Client: The target is the Gag-protease polyprotein of Cucumis melo var. makuwa, possibly just one domain of it: MWLTSIETVFQYMKCPDDQKEQFKESFYAKFFSANVKHAKQQKFLNLEQDDTIVEQYDVEFDMLSRFALDVVRDEAARIEKFVRGLRLDLQGIVRALRPTTHANALRIFSPLQS

The starting design is a 92-residue minibinder: SEEERKLRRRIIRAYIKNLEFAKKFFEALAEMIAENPEAEEGEKKKLKAKVKKILRKIRKMIRILKKALESGDDEDEEAALAALEAELEANA

What does the site look like?

Consultant: It is mostly helical, with a hydrophobic stretch including the target's Trp2, Val9, Phe27 and Phe31, a polar patch around Asn35, His38 and Gln42, and a region where Leu45 and Val71 lie among charged residues. All structures and binding effects here are computed, not measured. Each variant is compared with the template, the best design so far.

Client: If we make E4N/F25Y, do we lose affinity?

Consultant: Yes, predicted affinity falls. In the binder's first helix, Glu4 forms salt bridges with the target's Lys81 and Arg84, while Phe25 lies against its Ile6, Phe23 and Phe27. Asparagine removes the charge and tyrosine brings a hydroxyl to an oily surface. Either could hurt, but the variant cannot be placed reliably.

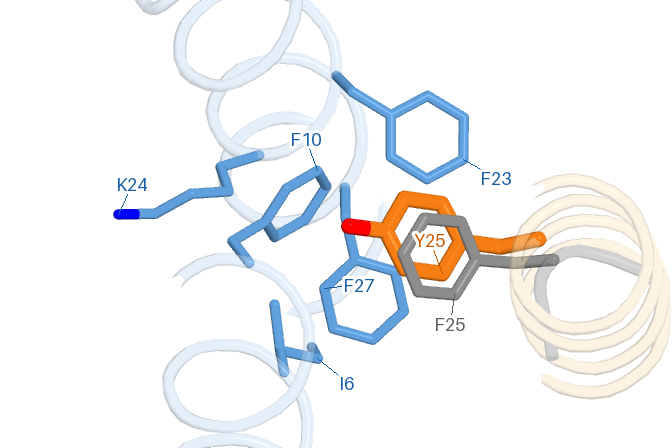
F25Y near the target's Ile6, Phe23 and Phe27, with the old side chain gray, the new one orange and target residues blue. These views use one predicted model apiece and draw its polar contacts as dashes; the text goes by what most predictions agree on, which may be fewer bonds.

Client: Should K57Y bind worse than the template?

Consultant: No, it should bind about the same. Lys57, in the binder's second helix, only grazes the target's Met1, and tyrosine finds no lasting partner. The template stays.

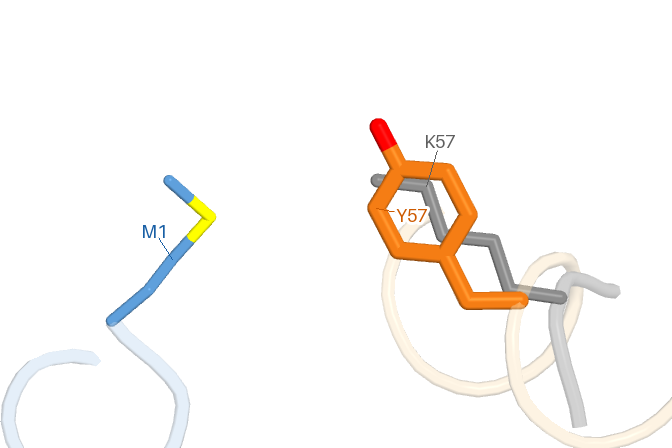
K57Y beside the target's Met1.

Client: What is the expected effect of E4D/F25W/E40F?

Consultant: It is expected to diminish binding, and the binder's position becomes uncertain. Aspartate keeps the charge but may be too short for Glu4's salt bridges, and tryptophan may crowd Phe25's space. The binder's loop residue Glu40 has no stable contact to lose.

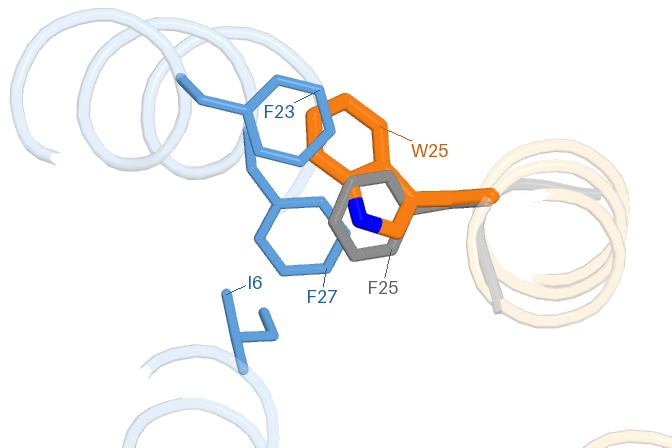
F25W laid onto the template's pose, with the target's Ile6, Phe23 and Phe27.

Client: What's the effect of Y15A/K44I?

Consultant: Negative, as predicted, with no dependable model of the complex. The binder's Tyr15 rests on the target's Asn35 and His38, which alanine probably cannot reach. Its Lys44 has no regular partner, though that replacement may also contribute.

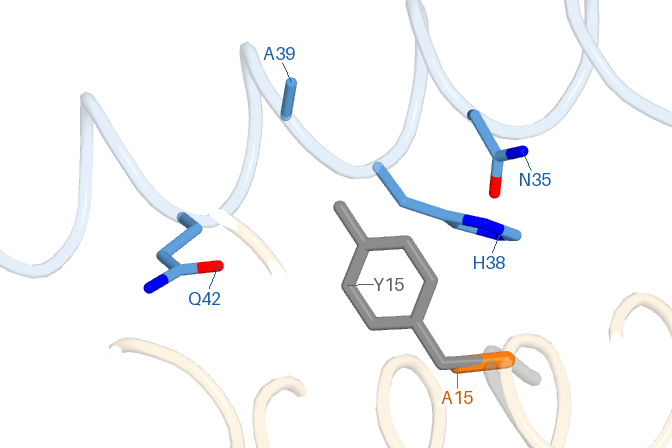
Y15A with the target's Asn35, His38, Ala39 and Gln42.

Client: What does R8W/I11L/V51I do to the strength of the complex?

Consultant: It is predicted to weaken it. The binder's Ile11 sits against the target's Gln41 and Gln42, while Arg8 and Val51 only brush the target's Leu45 and Val9, respectively. Added bulk or altered branching might spoil the fit, but the new arrangement is too uncertain to tell.

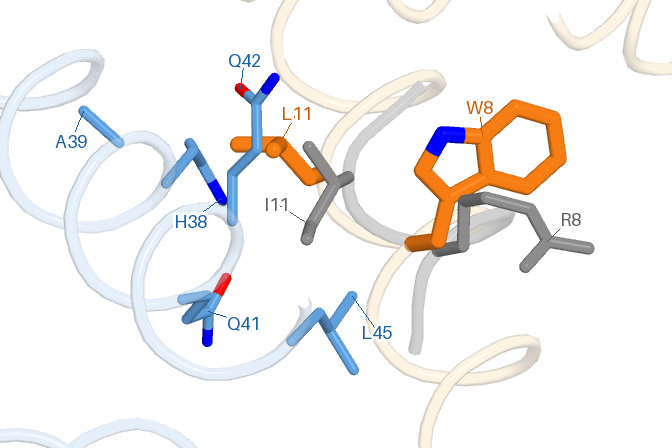
I11L and R8W laid onto the template's pose, near the target's Gln41, Gln42 and Leu45.

Client: If we make N36Y/N91V, do we lose affinity?

Consultant: No, we are predicted to gain it. The binder's loop residue Asn36 scarcely reaches the target's Met13, whereas tyrosine lies against Met13 and Lys14 and hydrogen-bonds to Lys14's backbone. In the binder's third helix, Val91 gives up asparagine's contacts with the target's Met1, keeps Trp2, and adds Leu3 and Phe32. Both plausibly bury more nonpolar surface. This becomes the template.

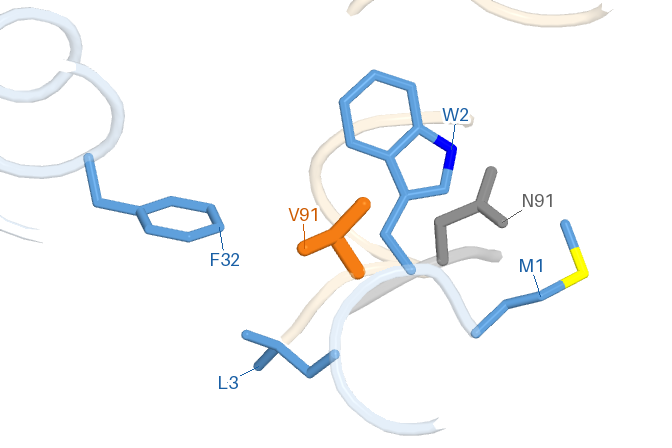
N91V with the target's Met1, Trp2, Leu3 and Phe32.

Client: Should L7T/R10Y bind worse than this template?

Consultant: Yes, it should bind far worse, and no convincing placement emerges. The binder's Leu7 nestles among the target's Gln41, Leu45, Ala68 and Val71, a space that smaller, polar threonine probably fills poorly. Tyrosine also removes Arg10's positive charge near the target's Asp70, though that contact is faint here.

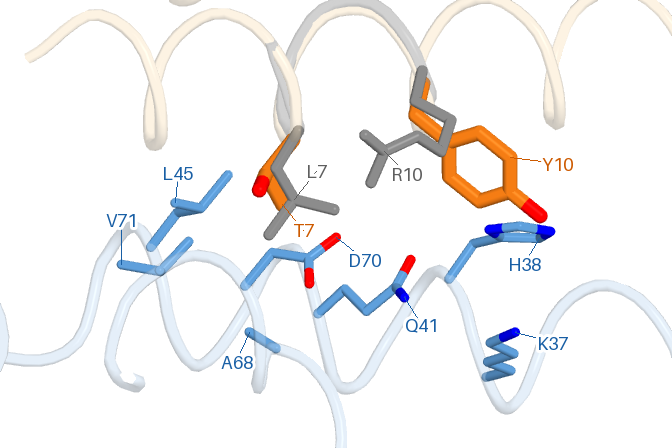
L7T and R10Y laid onto the template's pose, near the target's Leu45, Ala68, Asp70 and Val71.

Client: What effect do you expect from L88M/A92L?

Consultant: I expect enhanced binding. The binder's Met88 keeps leucine's contact with the target's Phe31. At the binder's very end, Leu92 reaches the target's Phe32, where alanine had no firm contact. That extra hydrophobic packing is a plausible cause, though not tested alone. Both replacements carry forward.

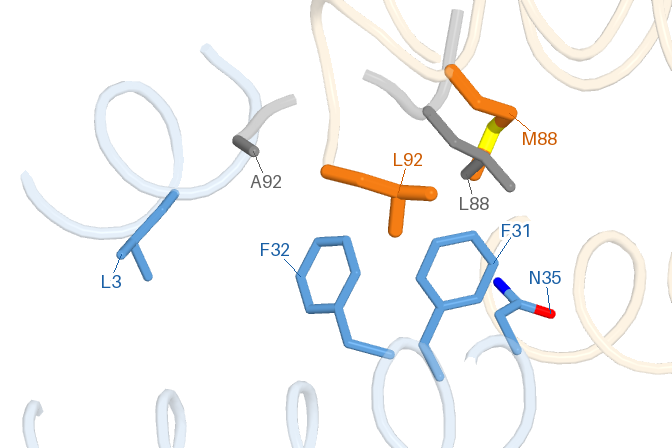
L88M and A92L with the target's Leu3, Phe31, Phe32 and Asn35.

Client: Briefly, what's the effect of L7T/E40L?

Consultant: Strongly negative in the prediction, leaving the binding mode unresolved. The binder's Glu40 now hydrogen-bonds to the target's Tyr12, but through its backbone, which leucine retains. With L7T shared by two large losses, disrupted packing against the target's Leu45 and Val71 is the likelier cause.

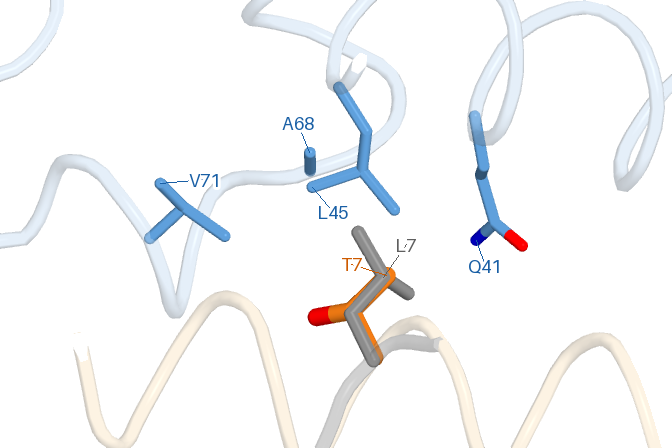
L7T laid onto the template's pose, among the target's Gln41, Leu45, Ala68 and Val71.

Client: What does L19G/I54V/I58V do to the complex?

Consultant: It should weaken it greatly, and the model offers no trustworthy fit. The binder's Leu19 covers the target's Phe31, and its Ile54 and Ile58 lean on the target's Trp2. All three replacements trim side chains from aromatic partners, and glycine may also loosen the helix.

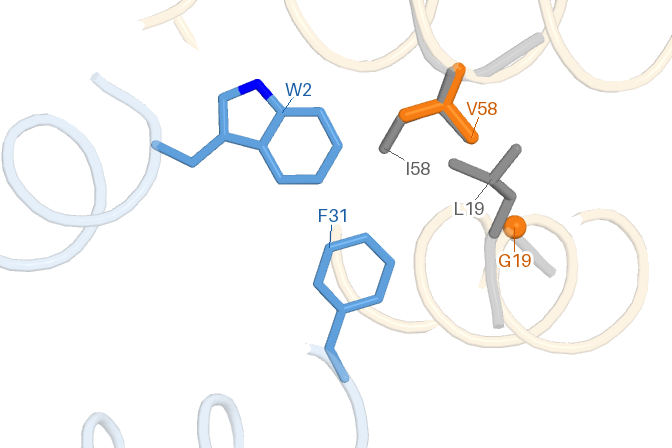
L19G and I58V laid onto the template's pose, with the target's Trp2 and Phe31.

Client: If we make A14G, do we lose affinity?

Consultant: No, computed affinity rises. The binder's Ala14 presses on the target's His38, which glycine hardly meets, and the binder's Asn18 gains packing against the target's Asn35. Removing the methyl may let the helix settle closer, but the contacts don't clearly explain the gain. Gly14 joins the template.

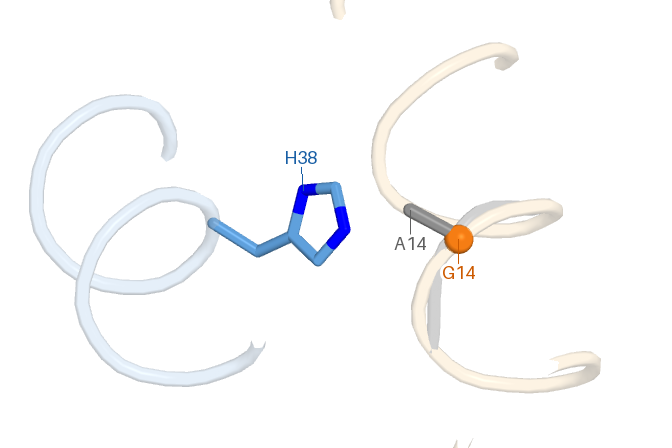
A14G beside the target's His38.

Client: Should Y15R/L47H bind worse than the template?

Consultant: No, it should bind better. The binder's Arg15 keeps tyrosine's packing on the target's His38 and hydrogen bond to Gln42, and trades a bond to Ala39's backbone for one to Asn35. A long, flexible donor seems to suit these amides. The binder's His47 keeps leucine's contacts with the target's Val9 and Tyr12 and adds Thr8. Both are retained.

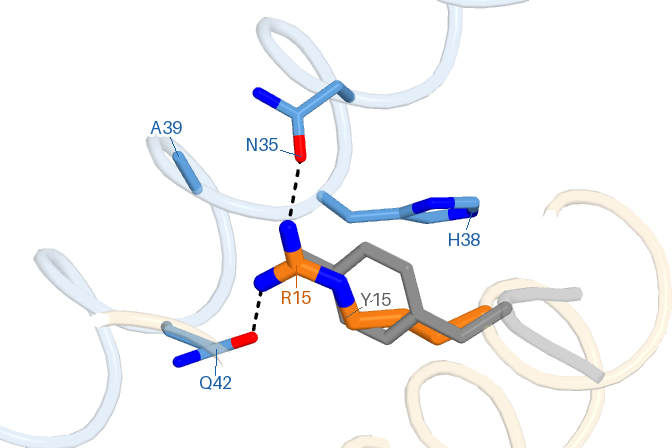
Y15R with the target's Asn35, His38, Ala39 and Gln42.

Client: What is the expected effect of F25K/K50M/M88I?

Consultant: It is expected to enhance binding. The binder's Lys25 loses the target's Ile6 but still lies along Phe23 and Phe27, and hydrogen-bonds to Ser26. A slender chain with a polar tip may suit this spot better than the bigger rings tried earlier, although those came with Glu4 replacements. Met50 swaps a hydrogen bond to the target's Thr8 for packing on Ser5, while Ile88 largely withdraws from the target's Phe31 and Asn35. All three enter the template, with no way to divide the credit.

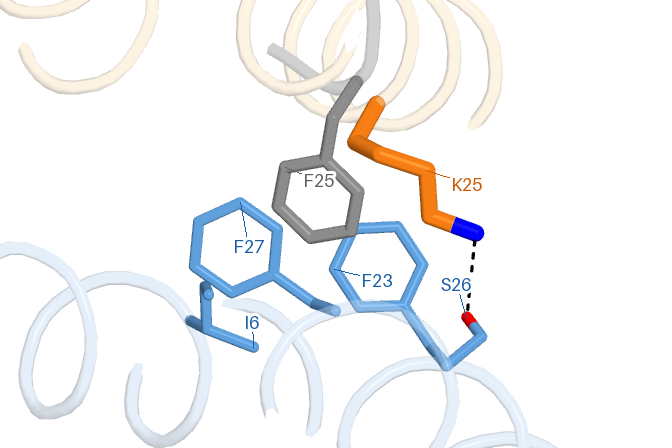
F25K with the target's Ile6, Phe23, Ser26 and Phe27.

Client: In short, what's the effect of A39G/I54E/V91N?

Consultant: Sharply negative, by prediction, with no credible bound structure. The binder's Ile54 and Val91 both touch the target's Trp2, and Val91 also makes backbone hydrogen bonds to Met1 and Trp2. Making both polar at once may be too much. The binder's Ala39 has no consistent contact, but glycine could loosen its loop.

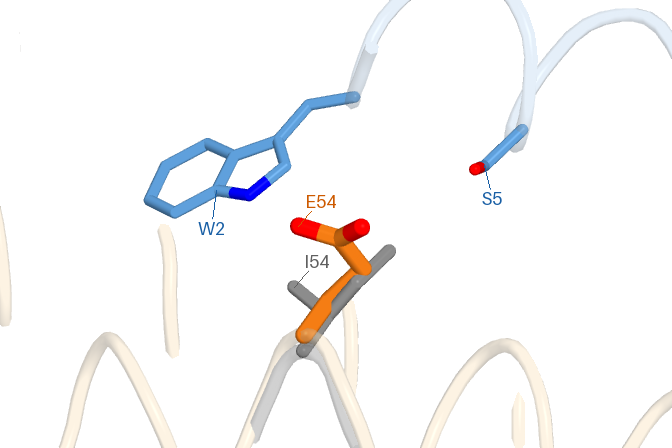
I54E laid onto the template's pose, near the target's Trp2 and Ser5.

Client: What does L7D/R10E do to the strength of the complex?

Consultant: It is predicted to weaken it severely, and where the binder sits is unclear. Aspartate would put a charge where Leu7 meets the target's Leu45, Ala68 and Val71. In this template Arg10 forms a salt bridge with the target's Asp70, which glutamate would likely repel.

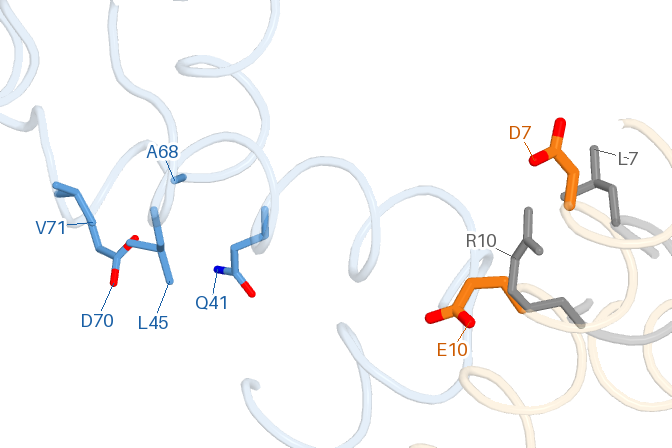
L7D and R10E near the target's Leu45, Ala68, Asp70 and Val71.

Client: If we make D73K/E85Q, do we lose affinity?

Consultant: No, predicted affinity is kept. Neither residue at binder position 73 engages the target. Glu85 skims the target's Ala39 and Gln42, and glutamine does likewise, also brushing Asn35. These charges seem to matter little, and the template stands.

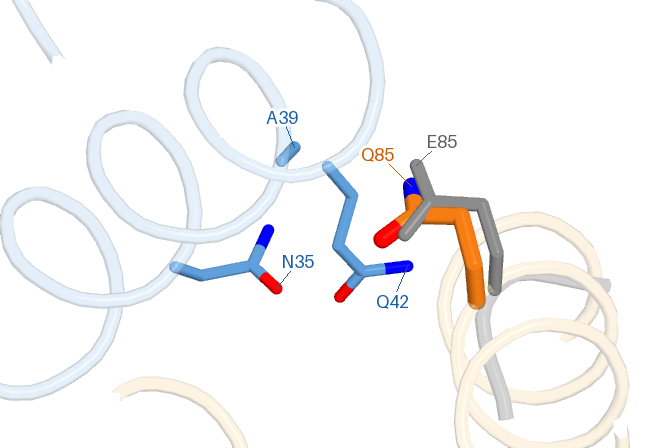
E85Q with the target's Asn35, Ala39 and Gln42.

Client: Should R10K/I54E/L55I bind worse than the template?

Consultant: No, it should bind better. The binder's Glu54 stays against the target's Trp2 and adds a hydrogen bond, plausibly to the indole NH. Lys10 gives up the salt bridge to the target's Asp70, and position 55 makes no lasting contact either way. So I54E alone does not explain the earlier large loss, which may reflect A39G, V91N or the combination. All three replacements are kept.

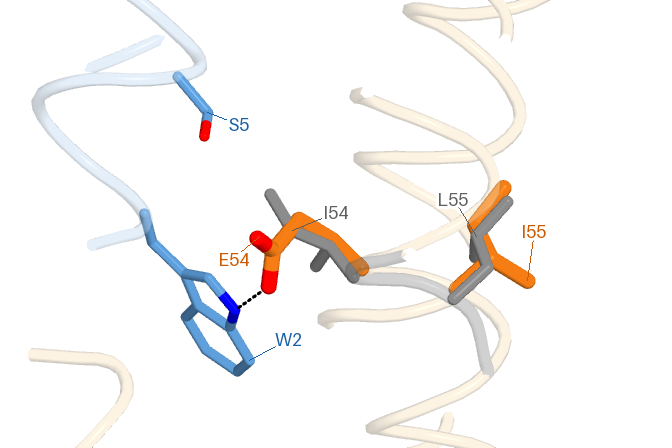
I54E and L55I with the target's Trp2 and Ser5.

Client: Which design is best overall?

Consultant: That last variant, which has a confidently modelled interface and is predicted to bind far better than the start: SEEERKLRRKIIRGRIKNLEFAKKKFEALAEMIAEYPEAEEGEKKKHKAMVKKEIRKIRKMIRILKKALESGDDEDEEAALAALEAEIEAVL

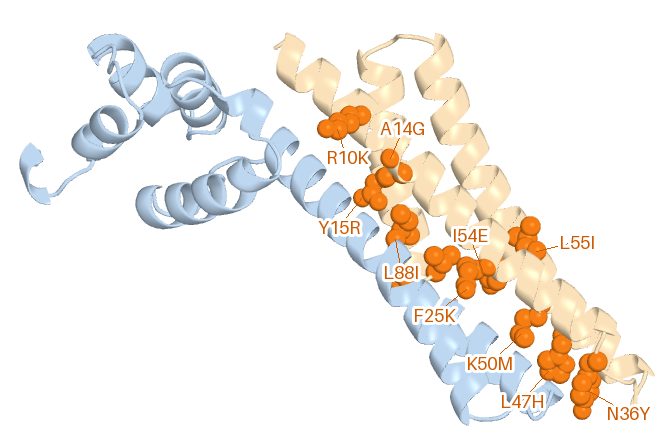
The final complex, target pale blue and binder pale orange, with side chains that differ from the start as orange spheres.

Client: What does this target want from a binder?

Consultant: The predictions favor leucine at binder position 7 against the target's Leu45 and Val71, with Glu4 reaching Lys81 and Arg84. Along the target's hydrophobic stretch, they favor keeping the binder's Phe21, Phe26, Leu29 and Ile58, extended by Tyr36, Val91 and Leu92. Polar side chains seem welcome where they both pack and hydrogen-bond, as Arg15, Lys25 and Glu54 do, and glycine is preferred to alanine at 14.

They argue against a small polar or charged residue at 7, shortening Glu4, cutting position 15 to alanine, or trimming several side chains around the target's Trp2 and Phe31 together. Most replacements came in groups, so these preferences remain inferences.